Side-chain replacements in a nanobody against a bacterial HMA domain-containing protein

The target is a bacterial HMA domain-containing protein, with the sequence: MKHLLLVVSLGLSLTSLNGFTTPSYKVTVNGMVCSFCAQGIEKKMKALSETKDVYVGLKNRLVVVEVKDGLTLSQDVIRKIIKDAGYEVKSIEVSEHPIEHIKSGADK

The starting nanobody, numbered sequentially along its chain, is: QVQLQESGGGLVQAGGSLRLSCAASGSDFSEYEVGWYRQAPGKQREFVAISYETETSYAGSVKGRFTISRDNAKNTVYLQMNSLEPEDTAVYYCNVKTRDGQYWGQGTQVTVSA

A model of the two together, with the target as the first chain:
Amino acid sequence: MKHLLLVVSLGLSLTSLNGFTTPSYKVTVNGMVCSFCAQGIEKKMKALSETKDVYVGLKNRLVVVEVKDGLTLSQDVIRKIIKDAGYEVKSIEVSEHPIEHIKSGADK
Amino acid sequence: QVQLQESGGGLVQAGGSLRLSCAASGSDFSEYEVGWYRQAPGKQREFVAISYETETSYAGSVKGRFTISRDNAKNTVYLQMNSLEPEDTAVYYCNVKTRDGQYWGQGTQVTVSA
Repeated sequence: MKHLLLVVSLGLSLTSLNGFTTPSYKVTVNGMVCSFCAQGIEKKMKALSETKDVYVGLKNRLVVVEVKDGLTLSQDVIRKIIKDAGYEVKSIEVSEHPIEHIKSGADK
Repeated sequence: QVQLQESGGGLVQAGGSLRLSCAASGSDFSEYEVGWYRQAPGKQREFVAISYETETSYAGSVKGRFTISRDNAKNTVYLQMNSLEPEDTAVYYCNVKTRDGQYWGQGTQVTVSA
């Protein structure tokens, strides 16, 4: 009775799954020290139809914009919002991680 | 309503120093962000230095050479510019950010000759 050799093909489907998640933009904003000014940036980023969530960290001058599934958000729109607020985009990094993971690493 | 008046611009040789002043009327600076911006010919206006409460921030190109300060009793903000370079040539604008919006001065010309 040799019917017990079940080859369980463990599909390591862990790769590419994050490729279907929303991108997050990690925007480093030079000059952003004013709390009510940062709230204005947050409000404008949240008002974009593509935005799922926004986080603003003043200590590290960071604005994180998470995009809704299946949508794209132009970096030029992000740059314009920051520039119109009177600040400078130092860098924009694209992250496959959700905003909550970025927040836990950004506030230290 | 906030009205801003810059002064202290001029012509200076490279390596020299200037101090810009910006006097505000109609608002108390102490609760608002105040700052200096500049625009060179053919370029976009760029951030130079800002002050909010006890925090300051500087553009990388001016850090260590420029110092923003404020005198809240005079409702005046200053920009001390040391070790000036020809690349610092621009119109310098004072800016105040309030909860209701931003206010700009008319600008003062700074020209740094080689």

Every structure and outcome here comes from computer prediction, and nothing has been measured in a laboratory.

The first design changes threonine 54 to glutamate in the binder's CDR2 loop, where the threonine has no steady contact with the target. Binding is predicted to stay about the same. The glutamate finds no steady partner either, although the binder's neighboring Glu55 gains a salt bridge to the target's Arg61. The starting sequence remains the current lead.

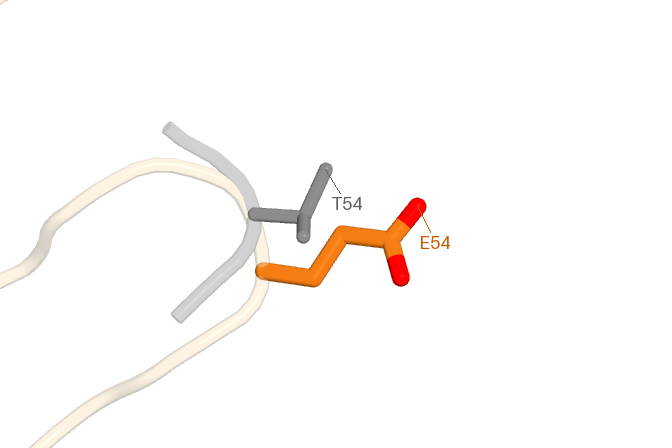
Threonine 54 to glutamate, with the old side chain gray and the new one orange; target residues are blue in these close-ups, but none is near enough to appear here. Here and below, any dashes link polar atoms that lie close in one sampled model; the discussion ignores those that don't recur across predictions.

Also in CDR2, serine 57 to leucine replaces a residue that hydrogen bonds to the target's Arg61. Predicted binding is essentially unchanged, and the serine stays. Leucine gives up that bond but rests against the target's Gly31, so one modest contact may be standing in for another.

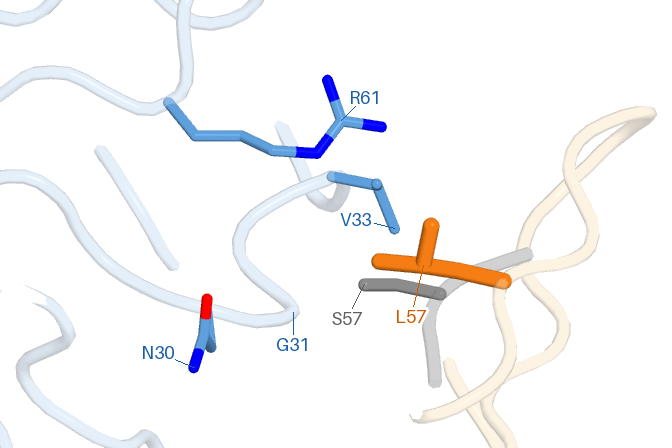
Serine 57 to leucine, with target Asn30, Gly31, Val33 and Arg61.

In CDR3, the binder's Gln102 hydrogen bonds to the backbone of the target's Asp84. Changing glutamine 102 to serine is predicted to impair binding, and the design is dropped. The model cannot place this binder reliably. Serine is also polar, but it may be too short to reach the same backbone.

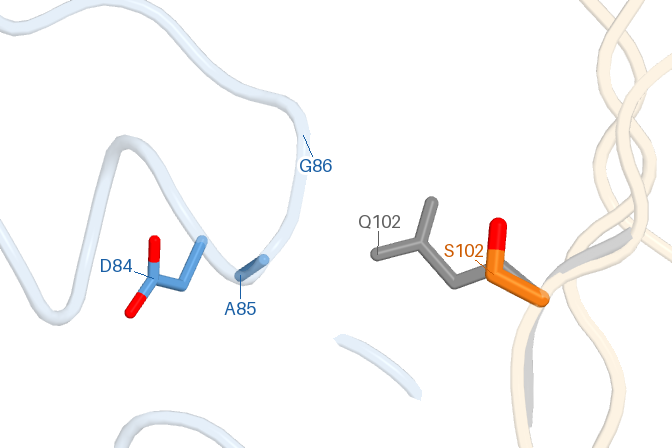
Glutamine 102 to serine, laid onto the earlier pose, with target Asp84, Ala85 and Gly86.

Arginine 99 to leucine alters a CDR3 residue that lies against the target's Phe36. The replacement is predicted to impair binding, so arginine stays. No dependable pose emerges. Arginine's long chain and flat, charged tip can both lie on an aromatic ring, which a shorter hydrocarbon may imitate poorly.

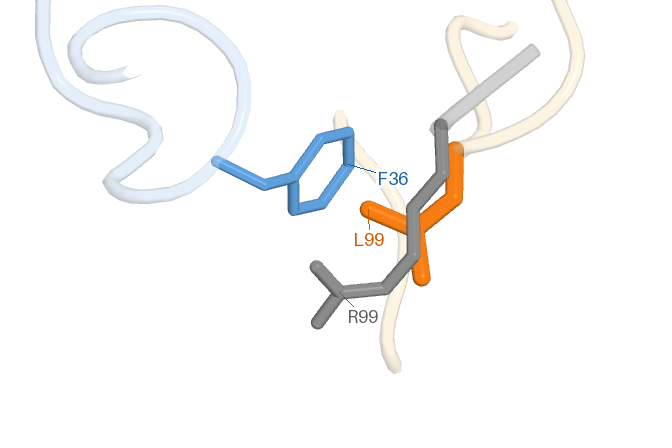
Arginine 99 to leucine, with target Phe36.

The next design combines glutamate 33 to methionine in CDR1 with tyrosine 58 to methionine in CDR2. The glutamate contacts the target's Cys34, Cys37 and Tyr87 and hydrogen bonds to Tyr87, while the tyrosine only grazes target Asn30. Together they are predicted to impair binding, and neither is kept. The pose becomes uncertain. Losing the glutamate's hydrogen bond is a plausible cause, but this design cannot separate the two replacements.

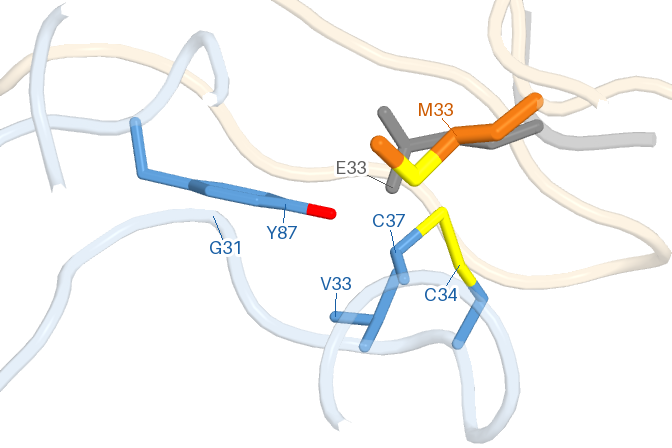
Glutamate 33 to methionine, with target Gly31, Val33, Cys34, Cys37 and Tyr87.

The binder's Tyr52, in CDR2, covers the target's Val33, Cys34 and Phe36. Tyrosine 52 to histidine is predicted to impair binding and is set aside. The model settles on no clear arrangement, perhaps because a smaller, more polar ring covers this hydrophobic patch less well.

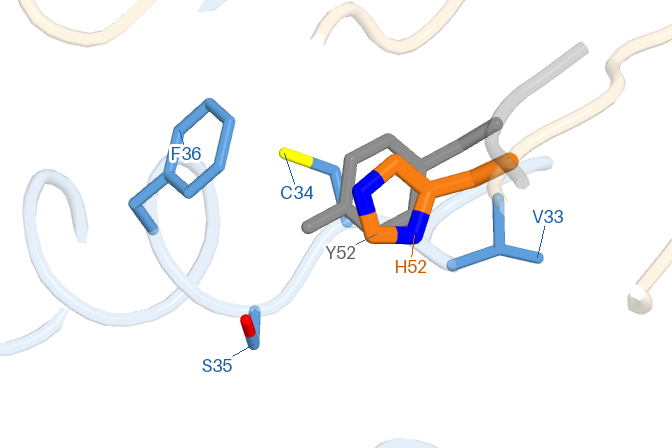
Tyrosine 52 to histidine, with target Val33, Cys34, Ser35 and Phe36.

Isoleucine 50 to serine replaces a CDR2 side chain that sits against the target's Gly31 and Tyr87. This is predicted to improve binding, and the design becomes the current lead. Serine has no steady contact of its own, but the pose shifts. The binder's Glu31 reaches target Phe36, while its Tyr52 and Gln102 gain hydrogen bonds to the backbones of target Ser35 and Lys83, respectively. Some contacts are lost, including the bond from binder Tyr37 to target Gly86. The isoleucine's bulk may have kept the surfaces from settling together.

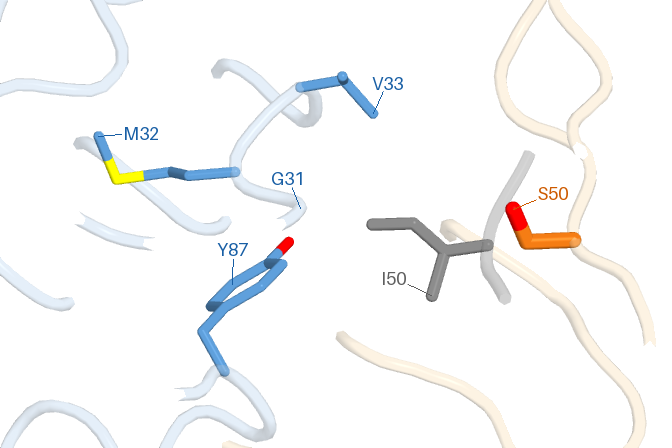
Isoleucine 50 to serine, with target Gly31, Met32, Val33 and Tyr87.

In this lead, the binder's Tyr52 touches the target's Val33 and Cys34 and hydrogen bonds to both the side chain and backbone of Ser35. Tyrosine 52 to leucine is predicted to impair binding severely, so the tyrosine stays. There is no trustworthy pose to inspect. Leucine offers neither a broad ring nor a hydrogen-bonding group, and hydrophobicity alone seems insufficient.

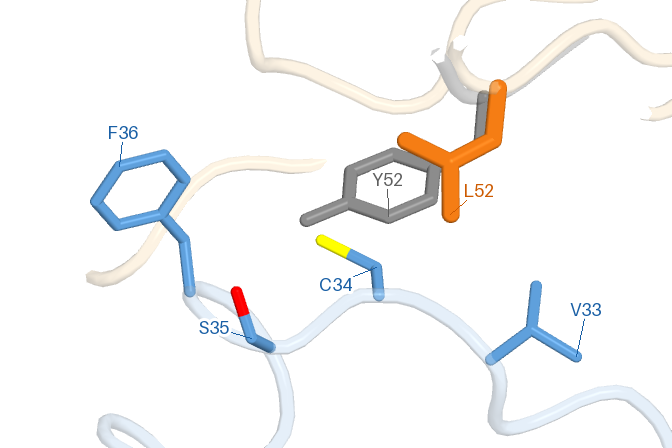
Tyrosine 52 to leucine, with target Val33, Cys34, Ser35 and Phe36.

Glycine 101 to serine adds a small side chain in CDR3, where the glycine brushes the target's Asp84 and Ala85. The prediction shows no real change in binding, and the lead stands. Serine makes no steady contact, but the pose moves. The binder's Glu33 gains contact with target Val33 and hydrogen bonds to the backbones of Val33 and Cys34. Meanwhile, binder Tyr52 loses its bonds to target Ser35, and binder Glu31 leaves target Phe36. These gains and losses may cancel.

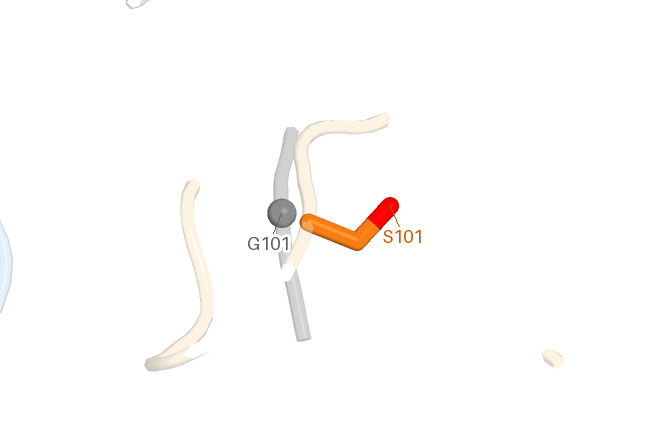
Glycine 101 to serine, with the old binder laid onto the new pose and no target residue near enough to draw.

Another design pairs tyrosine 52 to leucine with aspartate 100 to threonine. The tyrosine engages the target's Val33, Cys34 and Ser35, while the CDR3 aspartate only skims target Lys44. The pair is predicted to impair binding greatly and is discarded. Again the binder cannot be placed with confidence. The leucine did as much alone, so little can be learned about the threonine.

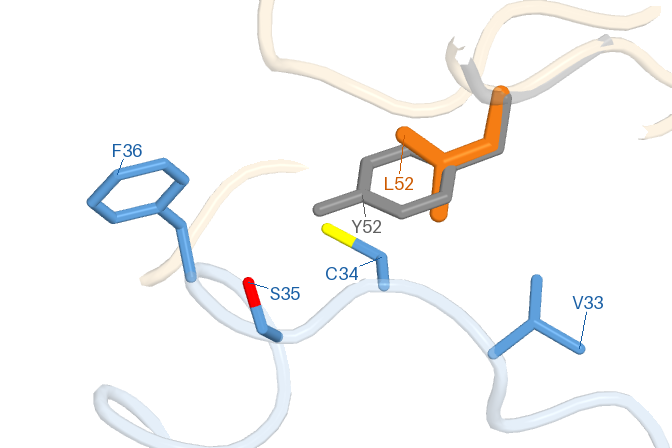
Tyrosine 52 to leucine, laid onto the earlier pose, with target Val33, Cys34, Ser35 and Phe36.

Glycine 101 to arginine puts a long, positive side chain at the position that grazes the target's Asp84 and Ala85. Binding is predicted to hold roughly level, and the replacement is not kept. Arginine finds no steady partner, and the pose shifts with the same exchange of contacts seen for serine. The position appears to have room for a large side chain.

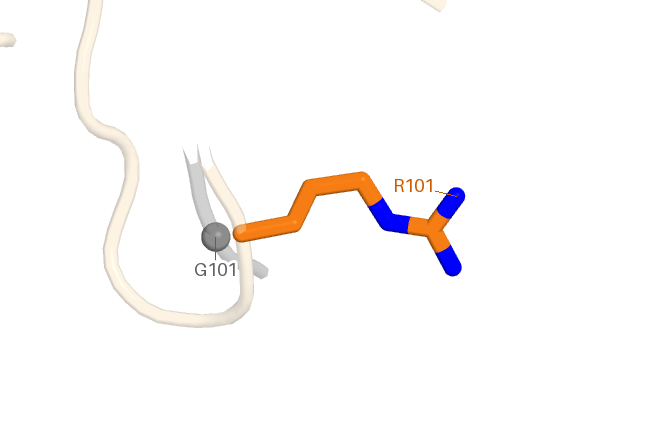
Glycine 101 to arginine, with the old binder laid onto the new pose and no target residue near enough to draw.

Tyrosine 52 to glycine removes the side chain that meets the target's Val33, Cys34 and Ser35. The removal is predicted to impair binding, leaving the lead as it is. Glycine makes only glancing contact with Val33. In the shifted pose, the binder's Glu33 gains bonds to the target's backbone, but its Gln102 loses contacts with target Lys83 and Ala85. The new bonds apparently cannot make up for the missing ring and the other losses.

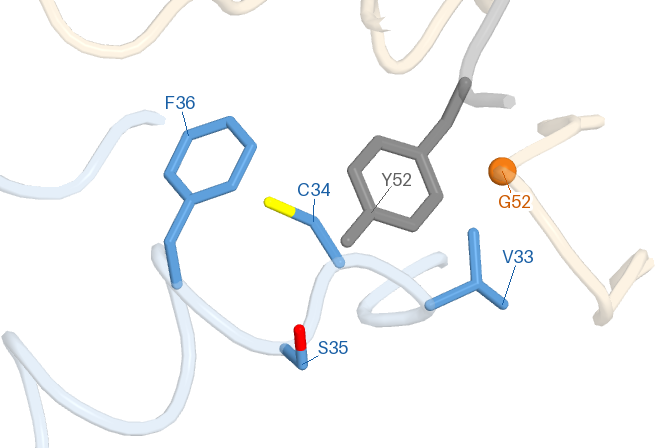
Tyrosine 52 to glycine, with target Val33, Cys34, Ser35 and Phe36.

Glycine 101 to glutamate introduces a negative charge where the glycine lightly touches the target's Asp84 and Ala85. It is predicted to improve binding, and this design, carrying Ser50 and Glu101, becomes the current lead. The glutamate has no steady contact. The pose shifts so that the binder's Glu33 bonds to the backbones of target Val33 and Cys34, while binder Tyr52 releases target Ser35. Serine and arginine brought the same exchange without a gain, so the contacts do not explain this result.

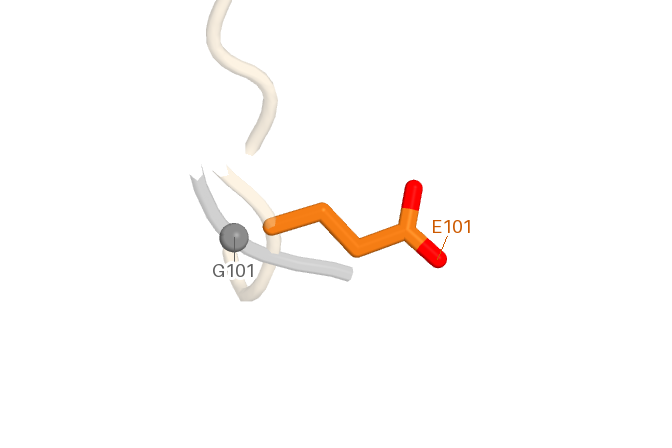
Glycine 101 to glutamate, with the old binder laid onto the new pose and no target residue near enough to draw.

The binder's Glu33 now touches the target's Val33, Cys34, Cys37 and Tyr87, hydrogen bonding to Tyr87 and to the backbones of the first two. Glutamate 33 to isoleucine is predicted to impair binding sharply and is rejected. No reliable pose remains. A carboxylate can accept hydrogen bonds from backbone amides and a tyrosine hydroxyl, which isoleucine cannot. The earlier methionine design is consistent with a need for those bonds.

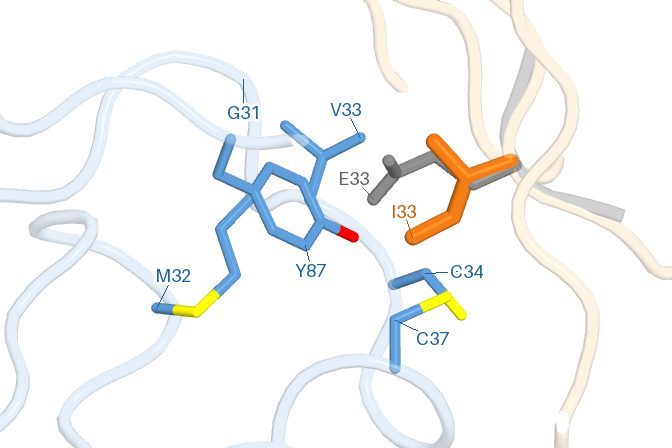
Glutamate 33 to isoleucine, laid onto the earlier pose, with target Gly31, Met32, Val33, Cys34, Cys37 and Tyr87.

In the current lead, the binder's Ser50 rests on the target's Gly31 and hydrogen bonds to its backbone. Serine 50 to tyrosine is predicted to impair binding heavily, so serine stays. The model finds no convincing placement. With serine also favored over isoleucine, the likely explanation is that this spot has little room.

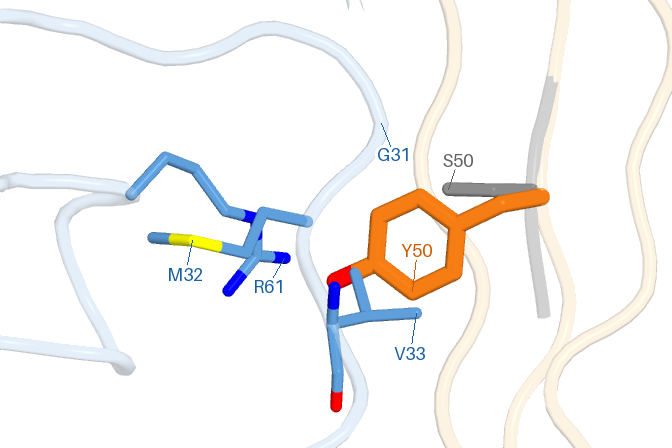
Serine 50 to tyrosine, laid onto the earlier pose, with target Gly31, Met32, Val33 and Arg61.

Threonine 98 to tryptophan enlarges a CDR3 residue that just reaches the target's Cys37. The design is predicted to impair binding and is not carried forward. Tryptophan does lie against target Phe36, but the binder's Glu33 loses its bond to target Val33 and its contact with Cys37, and binder Trp104 leaves target Gly86. The added ring may disturb more valuable interactions than it supplies.

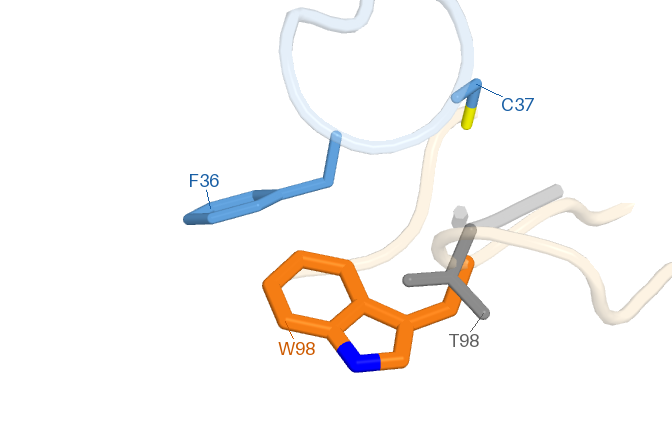
Threonine 98 to tryptophan, with target Phe36 and Cys37.

Arginine 99 to valine shortens the CDR3 side chain lying on the target's Phe36. This is predicted to impair binding, and arginine is retained. Valine still touches Phe36, so the contacts alone do not account for the drop. As with leucine, arginine's reach or charge may be what is missing.

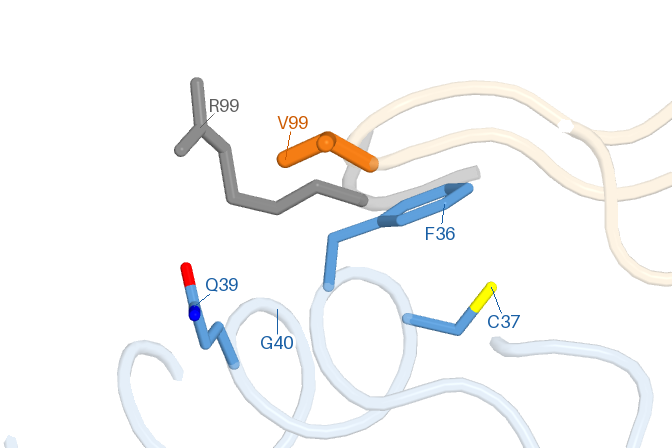
Arginine 99 to valine, with target Phe36, Cys37, Gln39 and Gly40.

Tyrosine 52 to glycine is tried again in the current lead, where the tyrosine covers the target's Val33 and Cys34. Here it is predicted to impair binding severely, and the lead stands. Glycine scarcely meets Val33, the binder's Trp104 loses target Gly86, and its Arg99 comes close to the like-charged target Lys43. Since the tyrosine has no bonds to target Ser35 in this lead, the result suggests that the ring's coverage matters in itself.

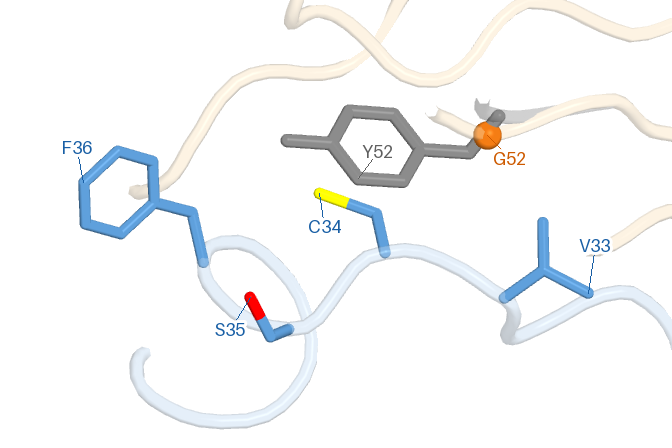
Tyrosine 52 to glycine, with target Val33, Cys34, Ser35 and Phe36.

A further design combines tyrosine 32 to serine in CDR1 with tyrosine 52 to tryptophan. The first tyrosine has no steady target contact, and the second covers the target's Val33 and Cys34. The combination is predicted to improve binding and becomes the current lead. Tryptophan spreads across target Val33, Cys34, Ser35 and Phe36, serine brushes Phe36, and the binder's Lys97 gains contact with target Cys37. A broader ring fits the pattern at position 52, but neither replacement is tested alone, so the gain belongs to the pair.

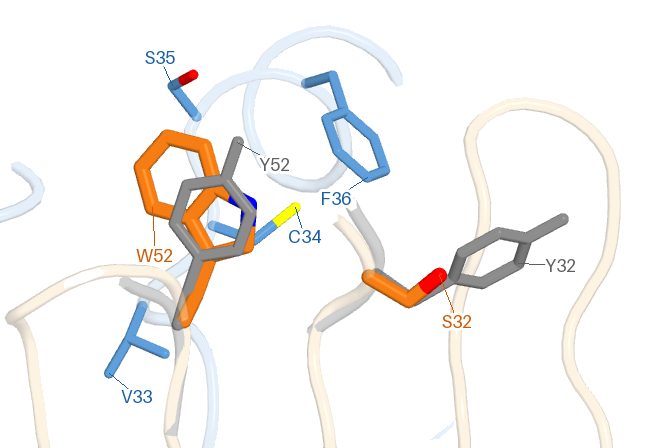
Tyrosine 52 to tryptophan and tyrosine 32 to serine, with target Val33, Cys34, Ser35 and Phe36.

That design is the best overall. It carries Ser32, Ser50, Trp52 and Glu101, has a confidently modelled interface, and is predicted to bind far better than the starting nanobody.

Its sequence is: QVQLQESGGGLVQAGGSLRLSCAASGSDFSESEVGWYRQAPGKQREFVASSWETETSYAGSVKGRFTISRDNAKNTVYLQMNSLEPEDTAVYYCNVKTRDEQYWGQGTQVTVSA

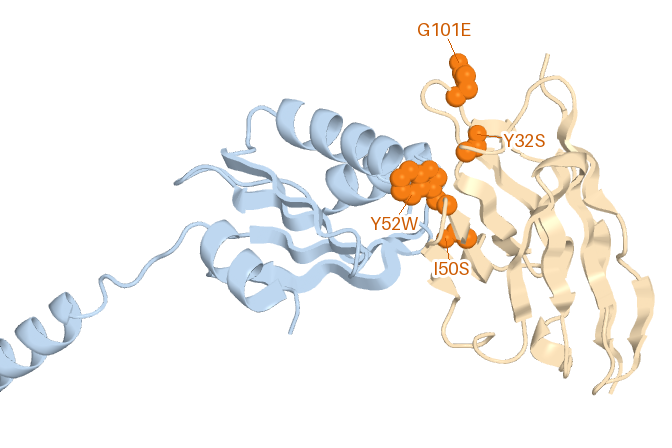
The final complex, with the target pale blue, the binder pale orange and the side chains that differ from the start as orange spheres.

Against this target, the predictions favor a binder that engages two stretches, Asn30 to Cys37 and Asp84 to Glu88. On the first, they favor a large aromatic side chain at binder position 52 over target Val33 to Phe36, a small serine at 50 against the backbone of target Gly31, and arginine at 99 on target Phe36. The binder's Glu33 links the stretches, bonding to the backbones of target Val33 and Cys34 and to Tyr87. On the second stretch, they favor glutamine over serine at binder position 102, reaching the backbone of target Asp84. The binder's Lys97 and its framework residues Tyr37, Arg45, Phe47 and Trp104 also contact target Gly86 to Glu88, though no replacement tests them. Glutamate is favored at binder position 101 without an evident contact to explain it.

The predictions argue against smaller side chains at binder position 52, bulk at 50, tryptophan at 98, and plain hydrophobic residues in place of Glu33 or Arg99.